User: How can a nanobody grip a site that mixes greasy helix and strand surfaces with acidic and basic side chains? My target is a DUF1428 family protein from Bacillaceae.

Target: MYTVLCFFRVKKKNVEQFVKMTRKSGDILESHGTISHHVYFSNMLTGRQGSMGVLNLMEVDEDEELLMAQSVFNSEDHYYEVMKSVKSNDMIHYLDEYLKDLVEMTRVVTSSFTTKHPQ

Starting nanobody: QVQLVESGGGVVQPGRSLRLSCAASGSISSIFEMGWYRQAPGKQRELVASIRLRNGRTNYADSVKGRFTISRDNSKNTMYLQMNSLKPEDTAVYYCYALNFDGSFPIFGKIEDYWGQGTQVTVSS

Predicted structure:
Amino acid sequence: MYTVLCFFRVKKKNVEQFVKMTRKSGDILESHGTISHHVYFSNMLTGRQGSMGVLNLMEVDEDEELLMAQSVFNSEDHYYEVMKSVKSNDMIHYLDEYLKDLVEMTRVVTSSFTTKHPQ
Amino acid sequence: QVQLVESGGGVVQPGRSLRLSCAASGSISSIFEMGWYRQAPGKQRELVASIRLRNGRTNYADSVKGRFTISRDNSKNTMYLQMNSLKPEDTAVYYCYALNFDGSFPIFGKIEDYWGQGTQVTVSS
């Protein structure tokens, strides 16, 4: 399993549109083989039992919401095959440009994780 | 902002070998695949071979399986195509390509493709 996990700081006024457009992108990704794509609203972001919370790592302004999106793939190879499959898809690229206008890209936090130990 | 420079093309007799090289420079840290296409006169461009850089997985066109081998230097800046048992139907311009994905999740960014200038391979007596 391979997963791509992203955090977005989105102005509250833009959250509805961001979620709507990200849903559309997720539908396209799933139609091209992505196992699942979901956007999550923040819930509990403070530390528990001496742990750090996400707010210790990411500053979220009062007029923003922190959203997390996750896409799941069978493998890193599968992830790249899906990316190649959508390379010429005009709608997904339009949605990508739209979403970039709703966030500050330098404050987007990106990550990927795998259940297979990298070599 | 990725530059690809091919070398190693030429004229050879049937049954002989050639080795193509492709040197990559510039912003290469996000390249995930490299490979070769070829185009003969009056024909469509076709994939010859590709290699996935992170895990070394290769793919070959049926017409070259068992004769051609794609590989990369341990330095990760140069890719090679070893072409053995060359046939007249292998005559084409060979193009090195690279696929870059420097995107943010989930699809922020897109795959960018980069191409070399091409190198002529001619197999004839």
């Amino acid at each position: 399993m391979y997963t791509v996990l992203c955090f977005f700081r989105v102005k509250k006024k833009n959250v509805e549109q961001f979620v709507k457009m990200t849903r559309k992108s997720g539908d396209i990704l799933e139609s091209h083989g992505t196992i699942s794509h979901h956007v999550y609203f923040s819930n509990m972001l403070t530390g528990r039992q001496g742990s750090m919370g996400v707010l210790n790592l990411m500053e979220v302004d009062e007029d923003e919401e922190l959203l997390m999106a996750q896409s799941v793939f069978n493998s890193e190879d599968h992830y790249y095959e899906v990316m190649k499959s959508v390379k010429s898809n005009d709608m997904i690229h339009y949605l990508d440009e739209y979403l970039k206008d709703l966030v500050e890209m330098t404050r987007v936090v990106t990550s990927s994780f795998t259940t297979k130990h990298p070599q | 902002q990725v530059q690809l420079v091919e070398s190693g093309g030429g004229v050879v007799q049937p049954g002989r070998s050639l080795r193509l090289s492709c040197a990559a420079s510039g912003s290469i840290s996000s390249i995930f695949e490299m490979g070769w296409y070829r185009q003969a006169p009056g024909k469509q461009r076709e994939l010859v071979a590709s290699i996935r850089l992170r895990n070394g997985r290769t793919n070959y066109a049926d017409s070259v399986k068992g004769r051609f081998t794609i590989s990369r230097d341990n330095s990760k800046n140069t890719m090679y195509l070893q072409m053995n048992s060359l046939k007249p139907e292998d005559t084409a311009v060979y193009y090195c390509y690279a696929l870059n994905f420097d995107g943010s999740f989930p699809i922020f960014g897109k795959i960018e493709d980069y191409w070399g200038q091409g190198t002529q391979v001619t197999v004839s007596s």

Advisor: It has to cover nonpolar surface while giving charges partners. Initially, CDR2 faces the target's acidic E76, D77 and E81, while CDR3 reaches its hydrophobic F8, Y79 and M83. All complexes here are modelled, so structures and binding outcomes alike are predictions, not measurements.

User: Say whether R52F with F105Y raises binding.

Advisor: It does, by prediction, and this variant becomes the parent sequence. F52 trades salt bridges to target D77 and E81 for packing against D77 and Y80, possibly easing repulsion from target K84. Y105 keeps target C6 but loses F8, H37 and A69. Neither replacement can be credited alone.

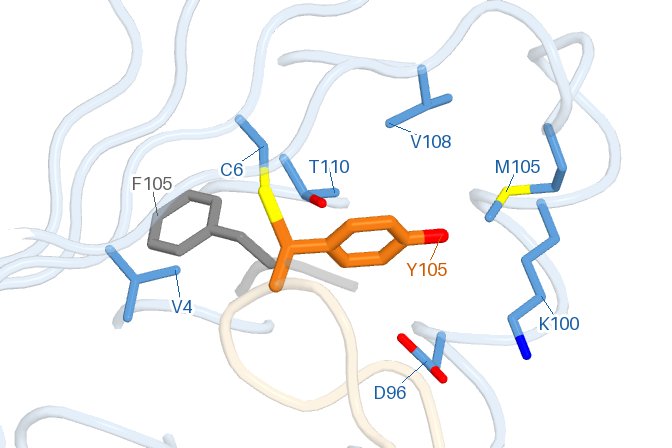
F105Y near target C6 and M105, with the old side chain gray, the new orange and target residues blue. Throughout, dashed lines are the polar contacts of just the one model drawn; the discussion ignores those that don't recur across predictions.

User: Would the binder bind better or worse after Y105L, P106T and I107T?

Advisor: Far worse, the prediction says. L105 leaves target C6 for F8, M105 and V108, and T106 meets target V4. T107 gives up target L29, M83 and I92 for H37. Two polar threonines may suit this greasy surface poorly.

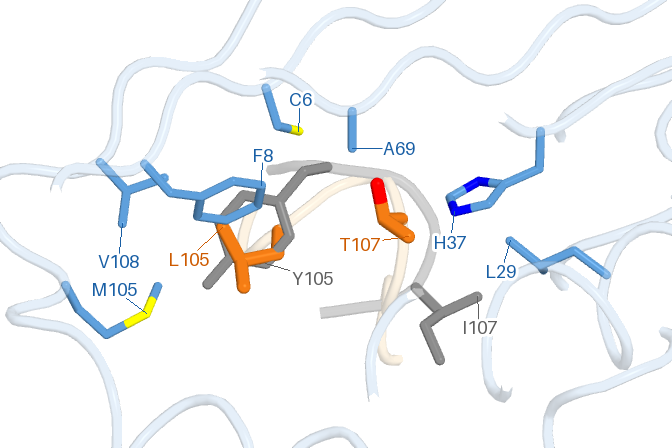
Y105L and I107T near target F8, L29 and H37.

User: Choose one label for F32Q with Y105V: beneficial, detrimental, or neutral.

Advisor: Detrimental, with a large predicted loss. In the parent sequence, F32 rests against target Y80 and K84, and Y105 against target C6. Both rings disappear, but the variant cannot be placed reliably, so its contacts are unknown.

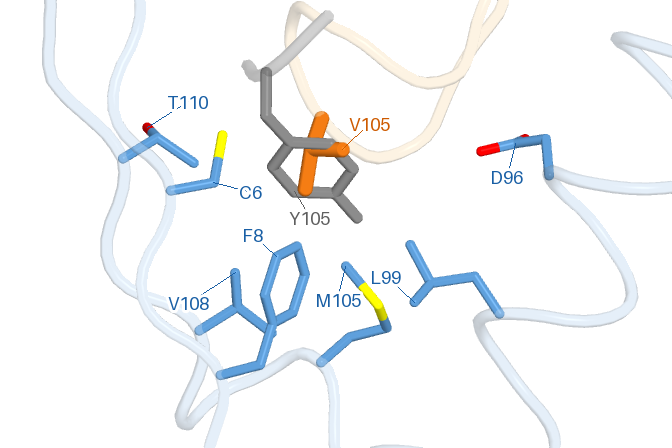
Y105V near target C6, F8 and M105.

User: Before I put F52I and R57K on the order sheet, do they hurt binding?

Advisor: Yes, predicted binding suffers. The ring against target D77 and Y80 goes, as do arginine's salt bridges to target D77 and E81. Both new side chains only graze D77, although binder R54 gains a bridge to it.

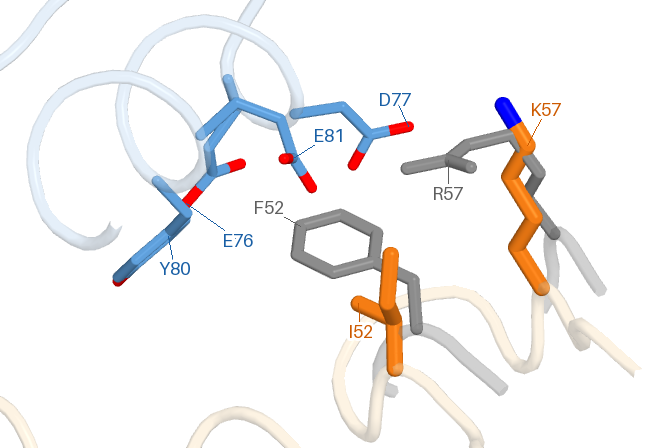
F52I and R57K near target D77, Y80 and E81.

User: Where does the F101Y, I107F, D113E variant land relative to the parent sequence?

Advisor: Below it, as computed. Y101 retains target Y79, Y80 and M83, and E113 gains a salt bridge to target K87. F107 leaves target L29, M83 and I92 for a patch around F8, L99 and M105. These contacts don't clearly explain the loss.

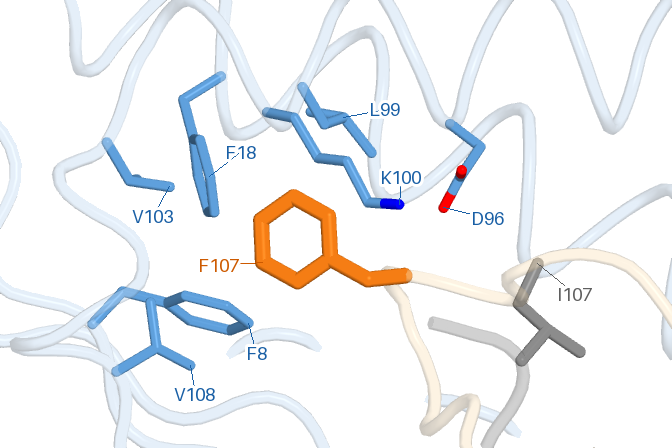
I107F near target F8 and L99, with the old binder laid onto the new pose.

User: Say whether F32Y with S104R raises binding.

Advisor: It doesn't; predicted binding falls sharply. Beforehand, F32 touches target Y80 and K84, and S104 touches target T110. Arginine might crowd the space serine fits, but no dependable pose emerges to show this.

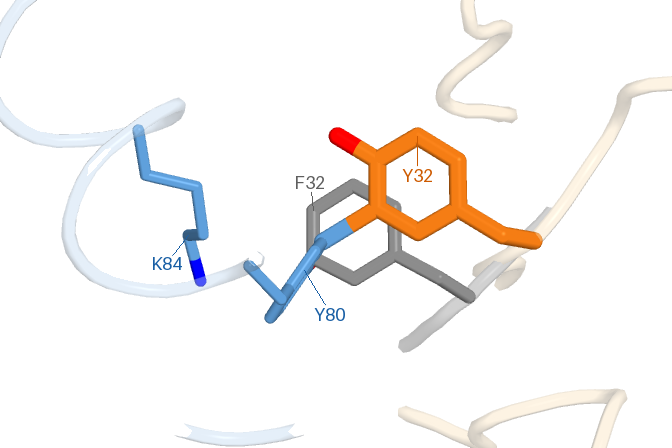
F32Y beside target Y80 and K84.

User: Would binding be better or worse after F52Y, R54K and I107F?

Advisor: Worse, according to the prediction. Y52 exchanges packing for hydrogen bonds to target E81 and K84, while K54 preserves the bridge to target E76. F107 moves to target F8, D96 and L99, and binder F101 loses target Y80. The new polar contacts may not repay the lost packing.

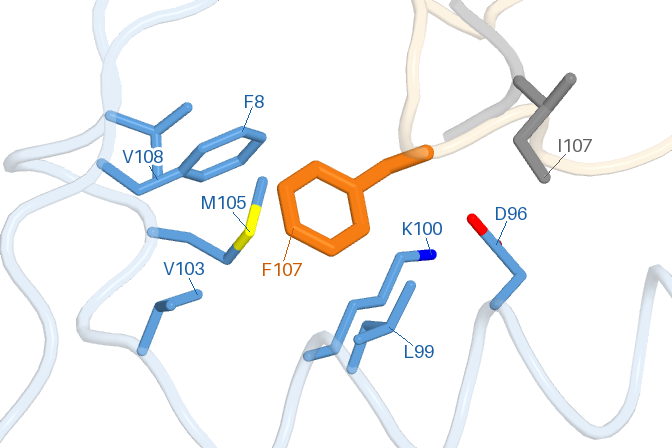
I107F near target F8, D96 and L99, with the old binder laid onto the new pose.

User: Is P106L with K110L beneficial, detrimental, or neutral?

Advisor: Strongly detrimental, as modelled. Where P106 brushed target L29, L106 reaches target F8, L99, K100 and M105. However, position 110 loses target H93, F101 loses target Y80, and I107 loses target L29. Proline's rigidity may help organize the loop.

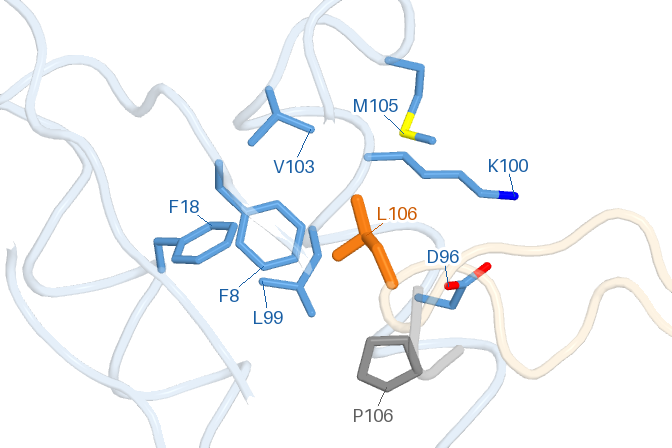
P106L near target F8, L99 and M105, with the old binder laid onto the new pose.

User: Before I order F52K with D113E, does that pair hurt binding?

Advisor: Yes, predicted binding suffers badly. The parent sequence sets F52 against target D77 and Y80, with D113 skimming target K87. Lysine removes a flat packing face, but the variant's placement is too uncertain to establish a cause.

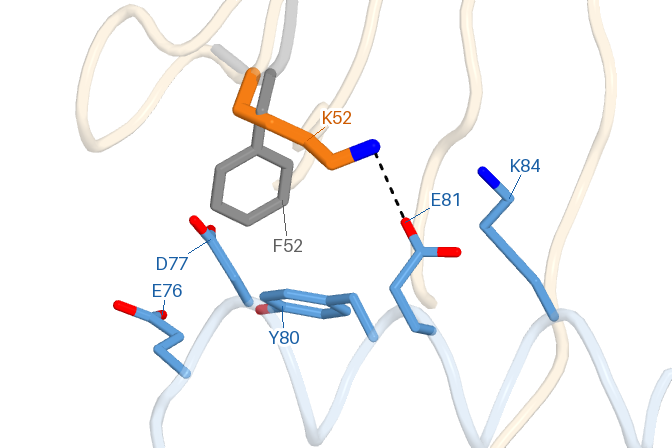
F52K near target D77, Y80 and K84.

User: Where does the N55S, Y105R, I107F variant land?

Advisor: Above the parent sequence in predicted binding, so all three replacements carry forward. The pose shifts. S55 keeps the hydrogen bond to target D77, and R105 leaves target C6 to lie against acidic D96. F107 settles among target F8, M21, T22, S25, H37 and A69, while P106 gains target F8 and M105. Since I107F also appears in two losing variants, its value probably depends on its neighbours.

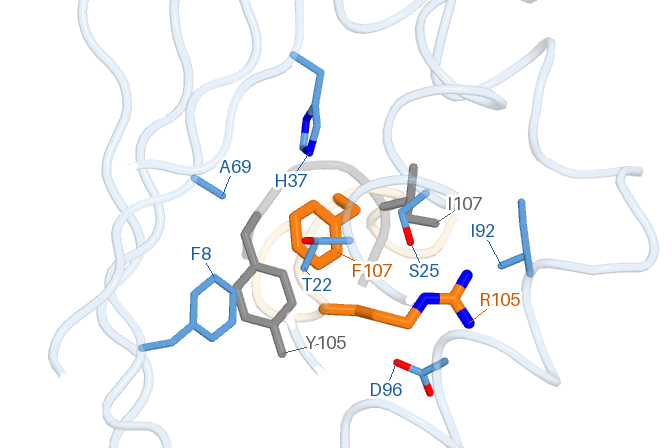
I107F and Y105R near target F8, H37 and D96.

User: Say whether R54Q, F108L and G109W together raise binding.

Advisor: They don't; expected binding drops steeply. In the new parent sequence, R54 pairs with target E76, F108 nestles among target I28, L29, V86, I92 and L95, and G109 grazes target M83. Lost charge, a lost ring or added bulk could each matter, but there is no trustworthy pose to consult.

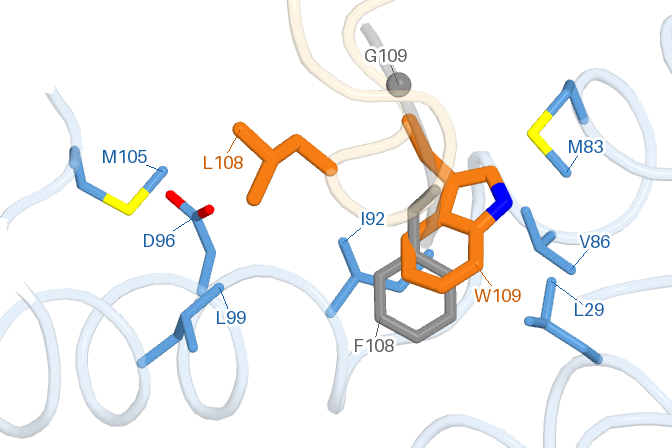
F108L and G109W near target L29, M83 and I92, with the variant laid onto the earlier pose.

User: Would it bind better or worse after F32Y, R105W and F108Y?

Advisor: Much worse, by prediction. Position 32 loses target K84, and in a shifted pose W105 leaves target D96 for strand residues including C6, H37 and A69. Y108 abandons its hydrophobic pocket for a backbone hydrogen bond to target D96. Tryptophan may be competing for the surface binder F107 occupied.

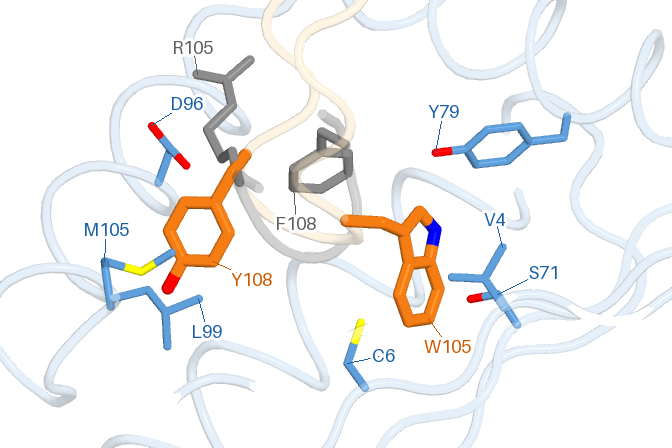
F108Y and R105W near target C6 and D96, with the old binder laid onto the new pose.

User: Choose a label for F101Y with D113E: beneficial, detrimental, or neutral.

Advisor: Detrimental, and the computed loss is large. Y101 keeps its packing on target Y79, Y80 and M83 and adds a hydrogen bond to Y79, while E113 preserves the bridge to target K87. The contacts leave this result unexplained.

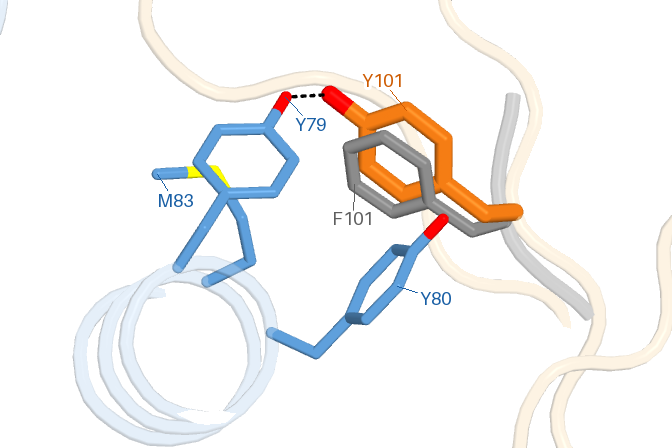
F101Y beside target Y79, Y80 and M83.

User: Before F107D with I111A goes on the order sheet, does it hurt binding?

Advisor: Yes, severely, in the prediction. D107 touches only target C6, losing the ring's broad contact. A111 keeps target K87 but releases M83 and K84. Placing a charge on nonpolar surface while trimming a hydrophobic side chain is probably costly.

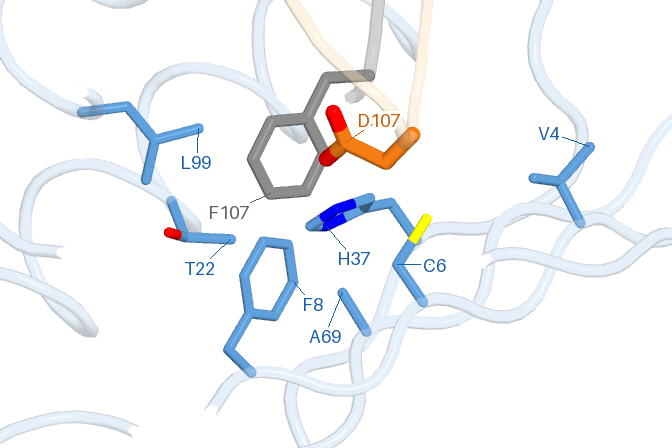
F107D near target C6, F8 and H37.

User: Where does N100S with R105Y land relative to the parent sequence?

Advisor: Below it, as predicted. Binder position 100 makes no lasting contact either way. Y105 leaves target D96 for V4, H37, A69 and S71, hydrogen bonding to H37. The pose shifts and F107 loses target M21, again suggesting two rings competing for one surface.

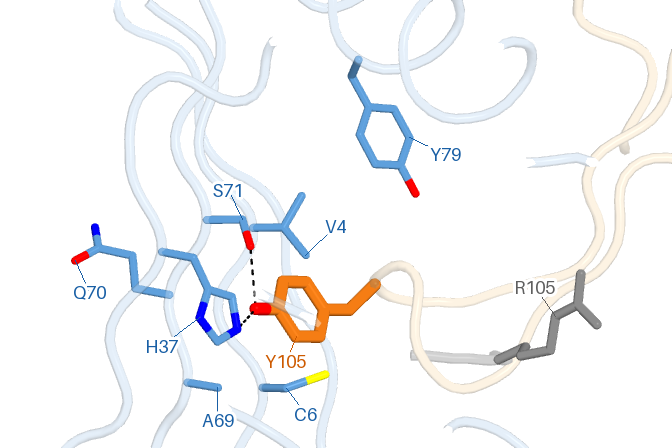
R105Y near target V4, H37 and A69, with the old binder laid onto the new pose.

User: Say whether F32Y, F52R and R57Y raise binding.

Advisor: They don't; they lower predicted binding. Y32 retains target Y80 and K84. R52 regains bridges to target D77 and E81 but sits near positive K84, while Y57 forfeits the bridge to target D77. Binder E33 also approaches target E81, so repulsion may offset the gains.

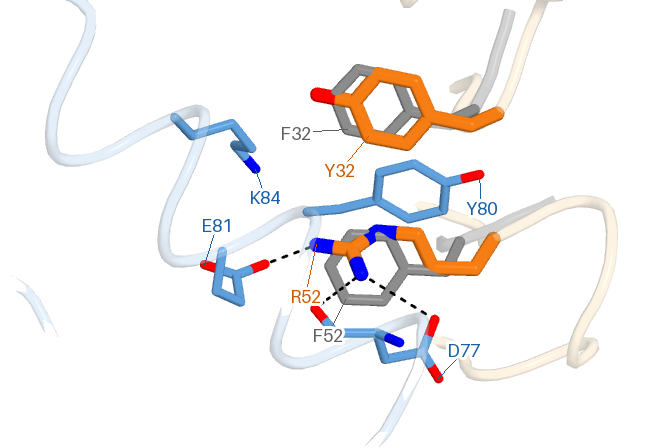
F52R and F32Y near target D77, Y80, E81 and K84.

User: Which design comes out best overall?

Advisor: The one carrying R52F, N55S, F105R and I107F relative to the start. Its predicted binding is far better, with moderate confidence in the modelled interface.

Final sequence: QVQLVESGGGVVQPGRSLRLSCAASGSISSIFEMGWYRQAPGKQRELVASIFLRSGRTNYADSVKGRFTISRDNSKNTMYLQMNSLKPEDTAVYYCYALNFDGSRPFFGKIEDYWGQGTQVTVSS

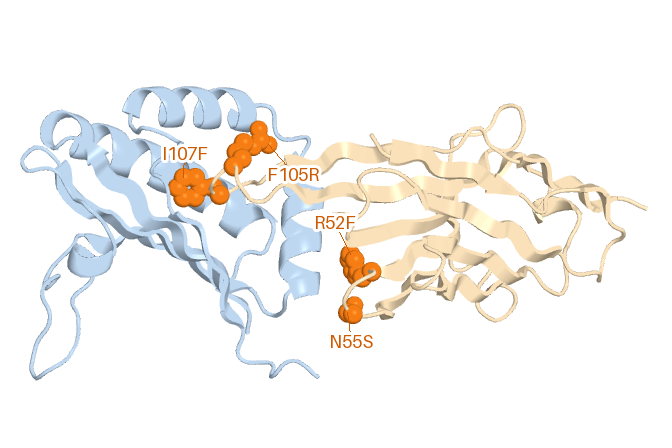
The final complex, with the target pale blue, the binder pale orange and side chains differing from the start as orange spheres.

User: What does this target want from a binder?

Advisor: The predictions favor a hydrophobic CDR3 core: F101 against target Y79, Y80 and M83, rigid P106 and aromatic F107 around target F8, F108 among target L29, V86 and I92, and I111 along target M83. Around it, they favor rings at binder 32 and 52, arginines at 54, 57 and 105 facing target E76, D77 and D96, a small hydrogen-bonding residue at 55, and aspartate at 113 opposite target K87.

Because the replacements come in groups, individual preferences remain inferences. Still, the predictions argue against polar residues at binder 107, a ring at 105 alongside F107, tyrosine at 32 or 101, and glutamate at 113.